How does a protein grip a surface where oily side chains sit among acids and exposed backbone? A binder must cover the nonpolar parts without stranding polar groups that lose their water. That is the problem a nanobody faces at this site on a thioredoxin from Eubacteriales.

Target sequence: MIVQQLFESGMSFEVFAPNDHDVNMEKLLKIYEQIQLDEEFINKIKFIHKNIYILVFAELWCPDCIINLPAIKKISEVNPNITFRILPRDGYEQYMEPYKIGGKPKIPTCVIFNDKFEEIGAFIEYPKILRDIVNKGNQVEVIVAKRKYHKGEYVVDTIKEIFDLIMKAI

Starting nanobody: QVQLQESGGGLVQAGGSLRLSCAGSGRTSSIWMMAWFRQAPGKEREFVSSINLETGVAVYRDSVKGRFTIARDNAANAVYLQMNSLKPEDTAVYYCAAYREGGGGPYWGQGTQVTVSS

Computed backbone of the complex, before any changes:
């Protein structure tokens, strides 16, 4: 299957974000380190016994990728049955056609597969909590929400969104 | 910087074969993947094949699977595309791409023309 081959050809997190004192890498790690999950939610993630594969289209220069990849890294570390691989957007846009928003291949795009490499969901760009504020809020509310988002204050919401996508399908 | 140079393109009759080469120079030590793309006149550039240099896993566009083979010569910092059973629809400029760790790239070659006559 082409999707399994794409996943298997992807890079590890360490190849995507090598530890080389890059500003984007430092921000990514800071956001990762501040993630706190309550014990009840951790146990829910650990009870997923089927293999889950997440194919991520991302670029290290993209702020949304820096903010949301820590969520994927965290859920995979909590449960080793959940694994991910990363492909760049540049050069792979044709595989992003089903996930375009407004005709644009937004990143990160995180496509979630079951153990047969059948698609069970996708997380695109940023979490719904931020999208709702951007669409419905006044200028001040939008500025405040974007600032909180860039500090990583919605990363747990990204984890919950991915978890919910997995649970719908299993 | 990574510089890529493609070679091996040309004119060939349908059913024939060509072997494309892509030689890399410059800072090549952190390249994790190399790929071939192609672009026909008036069309978007499309993926043809890739190879993950850490795992050895190759990927092929469906329309070339079984006809094209990607391979790397690690000692030569080169990647090859063996193209067999060529069809007129394979006519395009073929580009080599390299992807560096930490989101570096893609670095593109200048391209080599492949023309398949009926």
């Amino acid at each position: 299957m082409i999707v399994q081959q794409l996943f298997e050809s992807g890079m590890s997190f360490e190849v995507f974000a090598p530890n080389d004192h890059d500003v984007n890498m430092e921000k990514l790690l800071k956001i990762y380190e501040q993630i706190q999950l309550d014990e009840e939610f951790i146990n829910k993630i650990k009870f997923i016994h089927k293999n889950i594969y997440i194919l991520v289209f991302a670029e290290l220069w993209c702020p949304d990728c820096i903010i949301n990849l820590p969520a994927i890294k965290k859920i995979s570390e909590v449960n080793p049955n959940i694994t991910f691989r990363i492909l760049p957007r540049d050069g792979y846009e044709q595989y992003m056609e089903p996930y375009k928003i407004g005709g644009k291949p937004k990143i990160p795009t995180c496509v979630i597969f079951n153990d047969k490499f059948e698609e069970i969901g996708a997380f695109i760009e940023y979490p719904k909590i931020l999208r709702d504020i951007v669409n419905k809020g006044n200028q001040v509310e939008v500025i405040v929400a974007k600032r909180k988002y860039h500090k990583g204050e919605y990363v747990v919401d990204t984890i919950k969104e991915i978890f919910d996508l997995i649970m719908k399908a299993i | 910087q990574v510089q890529l140079q493609e070679s091996g393109g040309g004119l060939v009759q349908a059913g024939g074969s060509l072997r494309l080469s892509c030689a890399g120079s410059g800072r090549t030590s952190s390249i994790w993947m190399m790929a071939w793309f192609r672009q026909a006149p008036g069309k978007e550039r499309e993926f043809v094949s890739s190879i993950n240099l850490e795992t050895g896993v190759a990927v092929y566009r469906d329309s070339v699977k079984g006809r094209f083979t990607i391979a790397r010569d690690n000692a030569a910092n080169a990647v090859y595309l063996q193209m067999n059973s060529l069809k007129p629809e394979d006519t395009a400029v073929y580009y080599c791409a390299a992807y560096r760790e930490g989101g570096g790239g893609p670095y593109w070659g200048q391209g080599t023309q492949v023309t398949v006559s009926s």

All structures and outcomes here come from computation, not from experiment. Numbering runs sequentially along each chain, rather than by an antibody scheme. Mutations are always in the nanobody, and each mutant is compared with the parent sequence, the best design so far.

What does Trp32 to Phe, in CDR1, do to binding?

Result: It greatly weakens predicted binding. The tryptophan lies against target Gly10, Met11, Val15 and Pro88, whereas the mutant cannot be placed reliably. Phenylalanine is also aromatic, so this patch probably needs the broader indole ring.

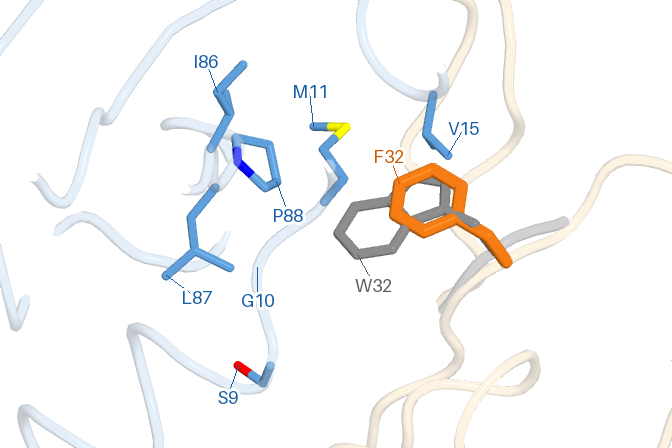
Trp32 to Phe, overlaid on the parent pose, with the old side chain gray, the new one orange and target residues, including Met11, Val15 and Pro88, blue. Here and below, any dashes link polar atoms that lie close in one sampled model; the discussion ignores those that don't recur across predictions.

Do Asn52 to Asp, Glu54 to Ile, Tyr99 to Asp and Gly102 to Leu together improve affinity?

Result: No, predicted affinity falls sharply, and no dependable complex emerges. In the parent sequence, Asn52 in CDR2 hydrogen-bonds to the backbone of target Ser9 and Gly10, while Tyr99 and Gly102 in CDR3 bond to that of target Asp90 and Val15, respectively. Disturbing these bonds may be costly, though no mutation can be singled out.

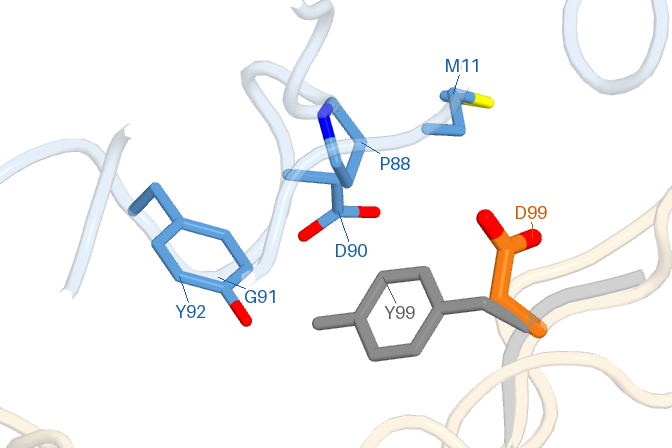
Tyr99 to Asp, overlaid on the parent pose near target Pro88, Asp90 and Tyr92.

Is Tyr99 to His with Pro106 to Arg expected to enhance or reduce affinity?

Result: It is expected to reduce it greatly, leaving the binding arrangement uncertain. Tyr99 rests against target Pro88 and Tyr92, and Pro106 against target Asp90. Arginine could in principle pair with that acid, but a smaller ring and a less rigid CDR3 may outweigh any attraction.

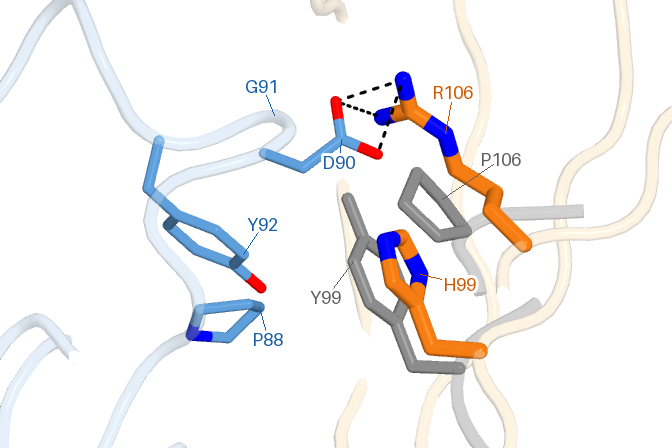
Tyr99 to His and Pro106 to Arg beside target Pro88, Asp90 and Tyr92.

How do Thr55 to Ser and Tyr99 to Asn alter the interaction?

Result: The modelled interaction is much diminished, with no convincing fit. Thr55 only grazes target Glu8, so losing the tyrosine's ring and reach is the likelier cause.

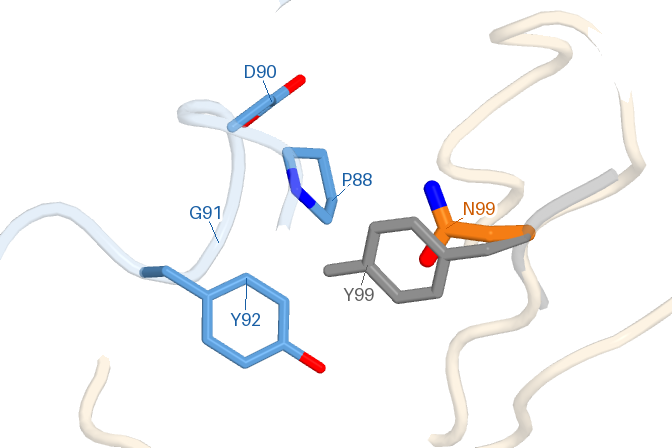
Tyr99 to Asn near target Pro88, Asp90, Gly91 and Tyr92.

What is the predicted binding consequence of Ser30 to Ile?

Result: Improvement. Neither residue at this CDR1 position holds a steady contact, so direct contacts do not explain the gain. Elsewhere, binder Ser50 gains a hydrogen bond to target Tyr92, and binder Gly102 a backbone bond to target Phe16. Ile30 joins the parent sequence.

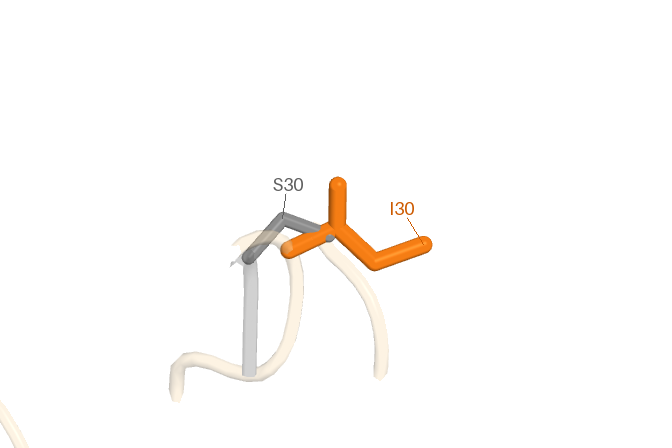
Ser30 to Ile, with no target residue close enough to draw.

How do Met33 to Leu and Glu101 to Lys change binding?

Result: They boost predicted binding, and both are kept. Met33 lies against target Pro88 and Tyr92, while leucine only brushes target Ser9 and Tyr92. Hydrogen bonds from binder Ser50 to target Tyr92 and binder Asn52 to target Gly10 disappear, and position 101 touches target Val15 either way. The contacts offer no explanation, though replacing an acid with a base may suit this acidic site.

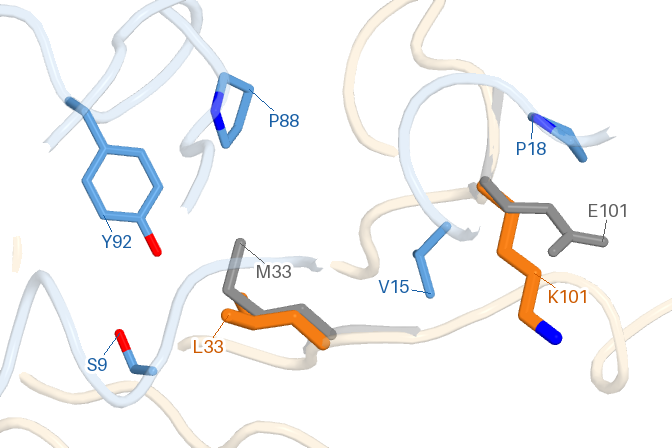
Met33 to Leu and Glu101 to Lys near target Val15, Pro88 and Tyr92.

What do Trp32 to Tyr, Glu54 to Leu, Lys101 to Gly and Pro106 to Lys do to binding?

Result: They weaken it markedly in the prediction. Lys106 forms a salt bridge with target Asp90, but Tyr32 misses target Gly10, Gly101 scarcely reaches target Val15, and other binder residues lose contacts with target Gln5, Tyr92 and Tyr95. The charge pair apparently cannot repay the lost packing.

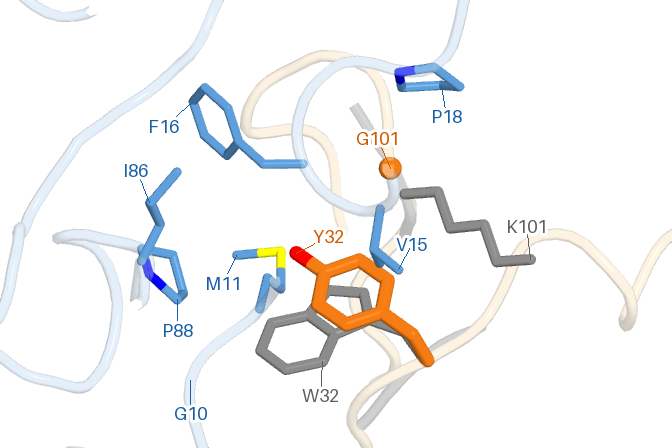
Trp32 to Tyr and Lys101 to Gly near target Gly10, Met11 and Val15.

Do Leu33 to Ala, Tyr99 to Arg, Gly103 to Leu and Gly105 to Pro bring a gain in affinity?

Result: No, computed affinity drops steeply. Arg99 preserves the bond to the backbone of target Asp90, and Leu103 reaches target Leu60 and Trp61. However, position 99 loses target Pro88, binder Trp32 loses target Gly10, and framework Phe47 leaves target Tyr92 and Tyr95, suggesting a poorer overall fit.

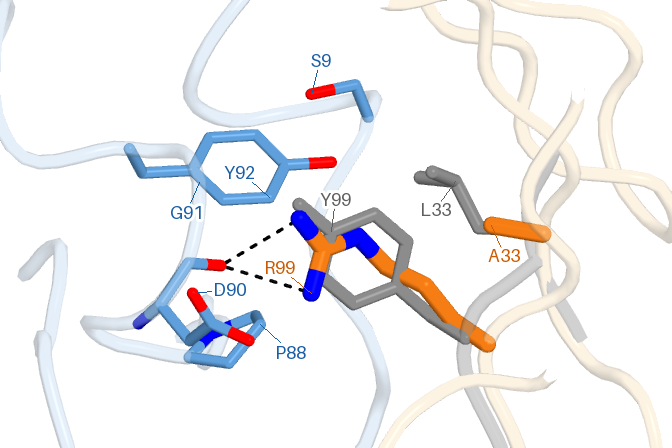
Tyr99 to Arg and Leu33 to Ala near target Pro88, Asp90 and Tyr92.

Is Met34 to Tyr with Gly103 to Ser expected to enhance or reduce affinity?

Result: It is expected to do neither, and the parent sequence stays. Position 34 makes no lasting contact. Where glycine hardly meets the target, Ser103 nestles against target Phe16, Glu59 and Leu60, hydrogen-bonding to the glutamate and the leucine backbone. These bonds may merely replace bonds to water.

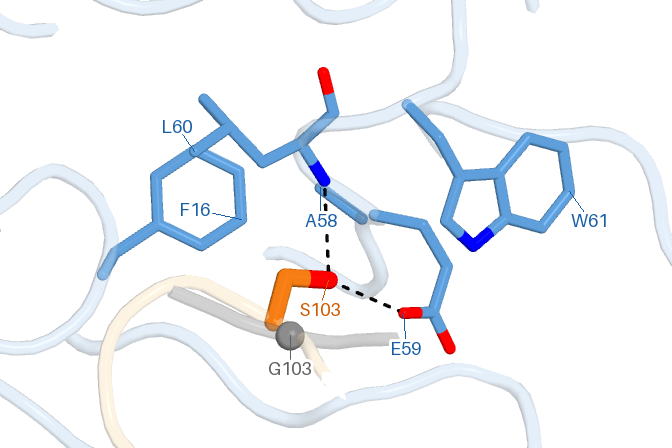
Gly103 to Ser beside target Phe16, Glu59 and Leu60.

How do Trp32 to Ser, Leu33 to Phe, Ala58 to Pro and Gly102 to Arg alter the interaction?

Result: The predicted interaction is severely diminished, and its geometry is unresolved. Serine probably leaves the tryptophan's patch uncovered, while arginine may crowd the spot where binder Gly102 bonds to the backbone of target Val15 and Phe16.

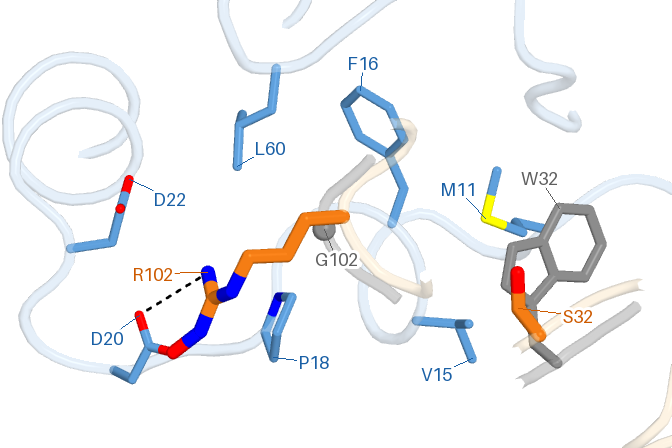
Gly102 to Arg and Trp32 to Ser near target Met11, Val15 and Phe16.

What is the predicted binding consequence of Gly103 to Ser alone?

Result: Negligible. Serine again bonds to target Glu59 and the Leu60 backbone, and binder Asn52 regains its bond to target Gly10, yet the mutant is not kept. Extra hydrogen bonds need not bring a net benefit.

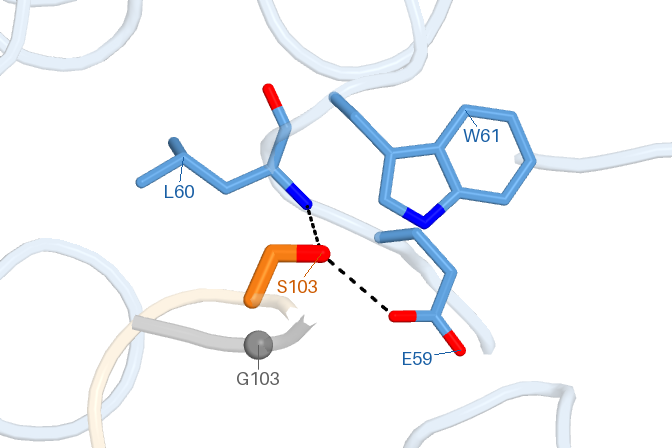
Gly103 to Ser beside target Glu59, Leu60 and Trp61.

How do Trp32 to Ile, Ala58 to Leu, Val59 to Ser and Lys101 to Val change binding?

Result: They badly erode modelled binding. Ile32 retains target Met11 and Val15 but loses Gly10, Ser59 gives up target Leu6, and position 101 trades target Val15 for Pro18. Gains such as a backbone bond from Leu58 to target Gln5 seem unable to offset the reduced nonpolar cover.

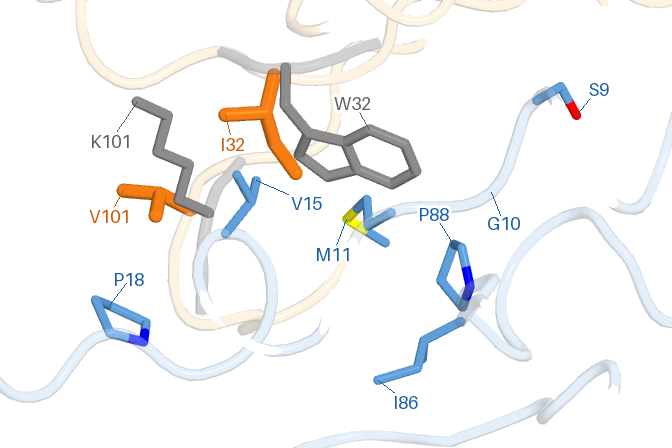
Trp32 to Ile and Lys101 to Val near target Met11, Val15 and Pro18.

What do Ala58 to Thr, Tyr99 to Asp, Lys101 to Arg and Gly105 to Arg do to binding?

Result: Predicted binding is far weaker, with no trustworthy placement. Asp99 removes the ring that meets target Pro88 and would put an acid near target Asp90, a plausible but unisolated cause.

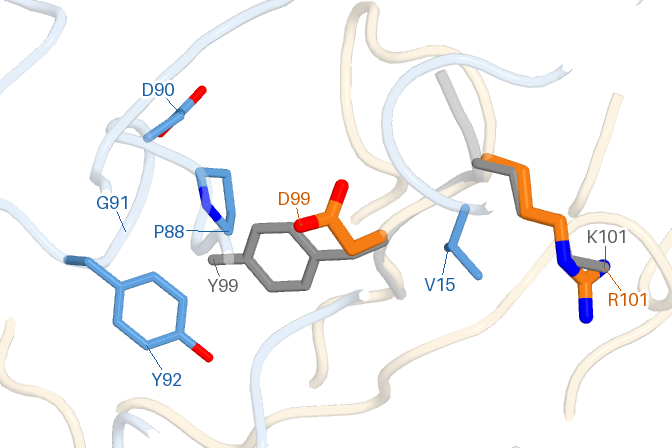
Tyr99 to Asp and Lys101 to Arg, overlaid on the parent pose near target Val15, Pro88 and Asp90.

Do Leu53 to Val, Glu54 to Leu, Arg100 to Gly and Gly103 to Ser together improve affinity?

Result: Yes, predicted affinity improves, and all are carried forward. Leu54 settles against target Val15, which glutamate only skims, and Ser103 bonds to target Glu59 and Leu60. Positions 53 and 100 have no stable contacts before or after. Since Ser103 alone is neutral and Leu54 also appears in a much poorer mutant, credit belongs to the combination.

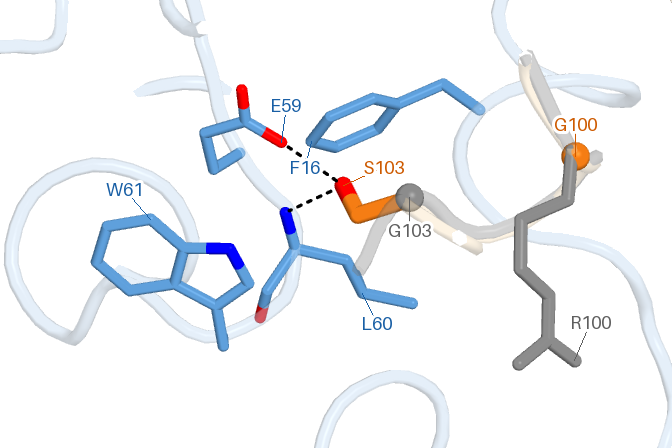
Gly103 to Ser and Arg100 to Gly, with target Phe16, Glu59 and Leu60.

Are Trp32 to Asn, Leu33 to Tyr, Ser50 to Asn and Tyr99 to Arg expected to enhance or reduce affinity?

Result: They are expected to reduce it greatly, and no credible complex forms. Trp32 and Tyr99 both meet target Pro88 in the parent sequence, so polar replacements probably strip away useful cover. Enlarging positions 33 and 50 may also crowd target Tyr92.

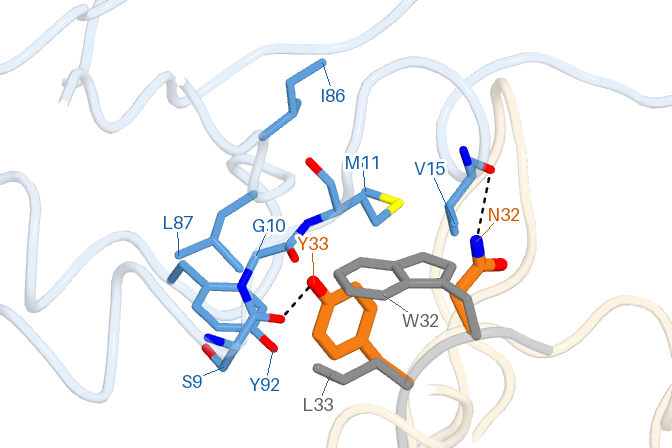
Trp32 to Asn and Leu33 to Tyr near target Met11, Val15 and Tyr92.

The best design carries Ile30, Leu33, Val53, Leu54, Gly100, Lys101 and Ser103. It is predicted to bind far better than the start, with a confidently modelled interface.

Final sequence: QVQLQESGGGLVQAGGSLRLSCAGSGRTSIIWLMAWFRQAPGKEREFVSSINVLTGVAVYRDSVKGRFTIARDNAANAVYLQMNSLKPEDTAVYYCAAYGKGSGGPYWGQGTQVTVSS

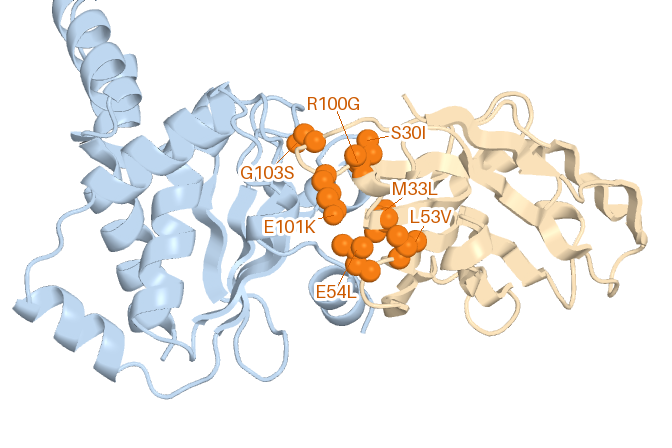
The final complex, with the target pale blue, the binder pale orange and side chains that differ from the start as orange spheres.

The predictions favor a binder with tryptophan at 32, covering target Gly10, Met11, Val15 and Pro88. They also favor tyrosine at 99, meeting target Pro88 and the Asp90 backbone, although it is never mutated alone. Binder Asn52 and Gly102 satisfy exposed target backbone, while Phe37, Phe47, Val57, Val59 and Pro106 supply surrounding nonpolar contact. Ile30 appears to help indirectly. Leu33 with Lys101, and nonpolar Leu54 with small, polar Ser103, are supported only within their combinations.

The predictions argue against shrinking or replacing the aromatics at 32 and 99, putting bulk at 102, and giving up packing for a new salt bridge or hydrogen bond.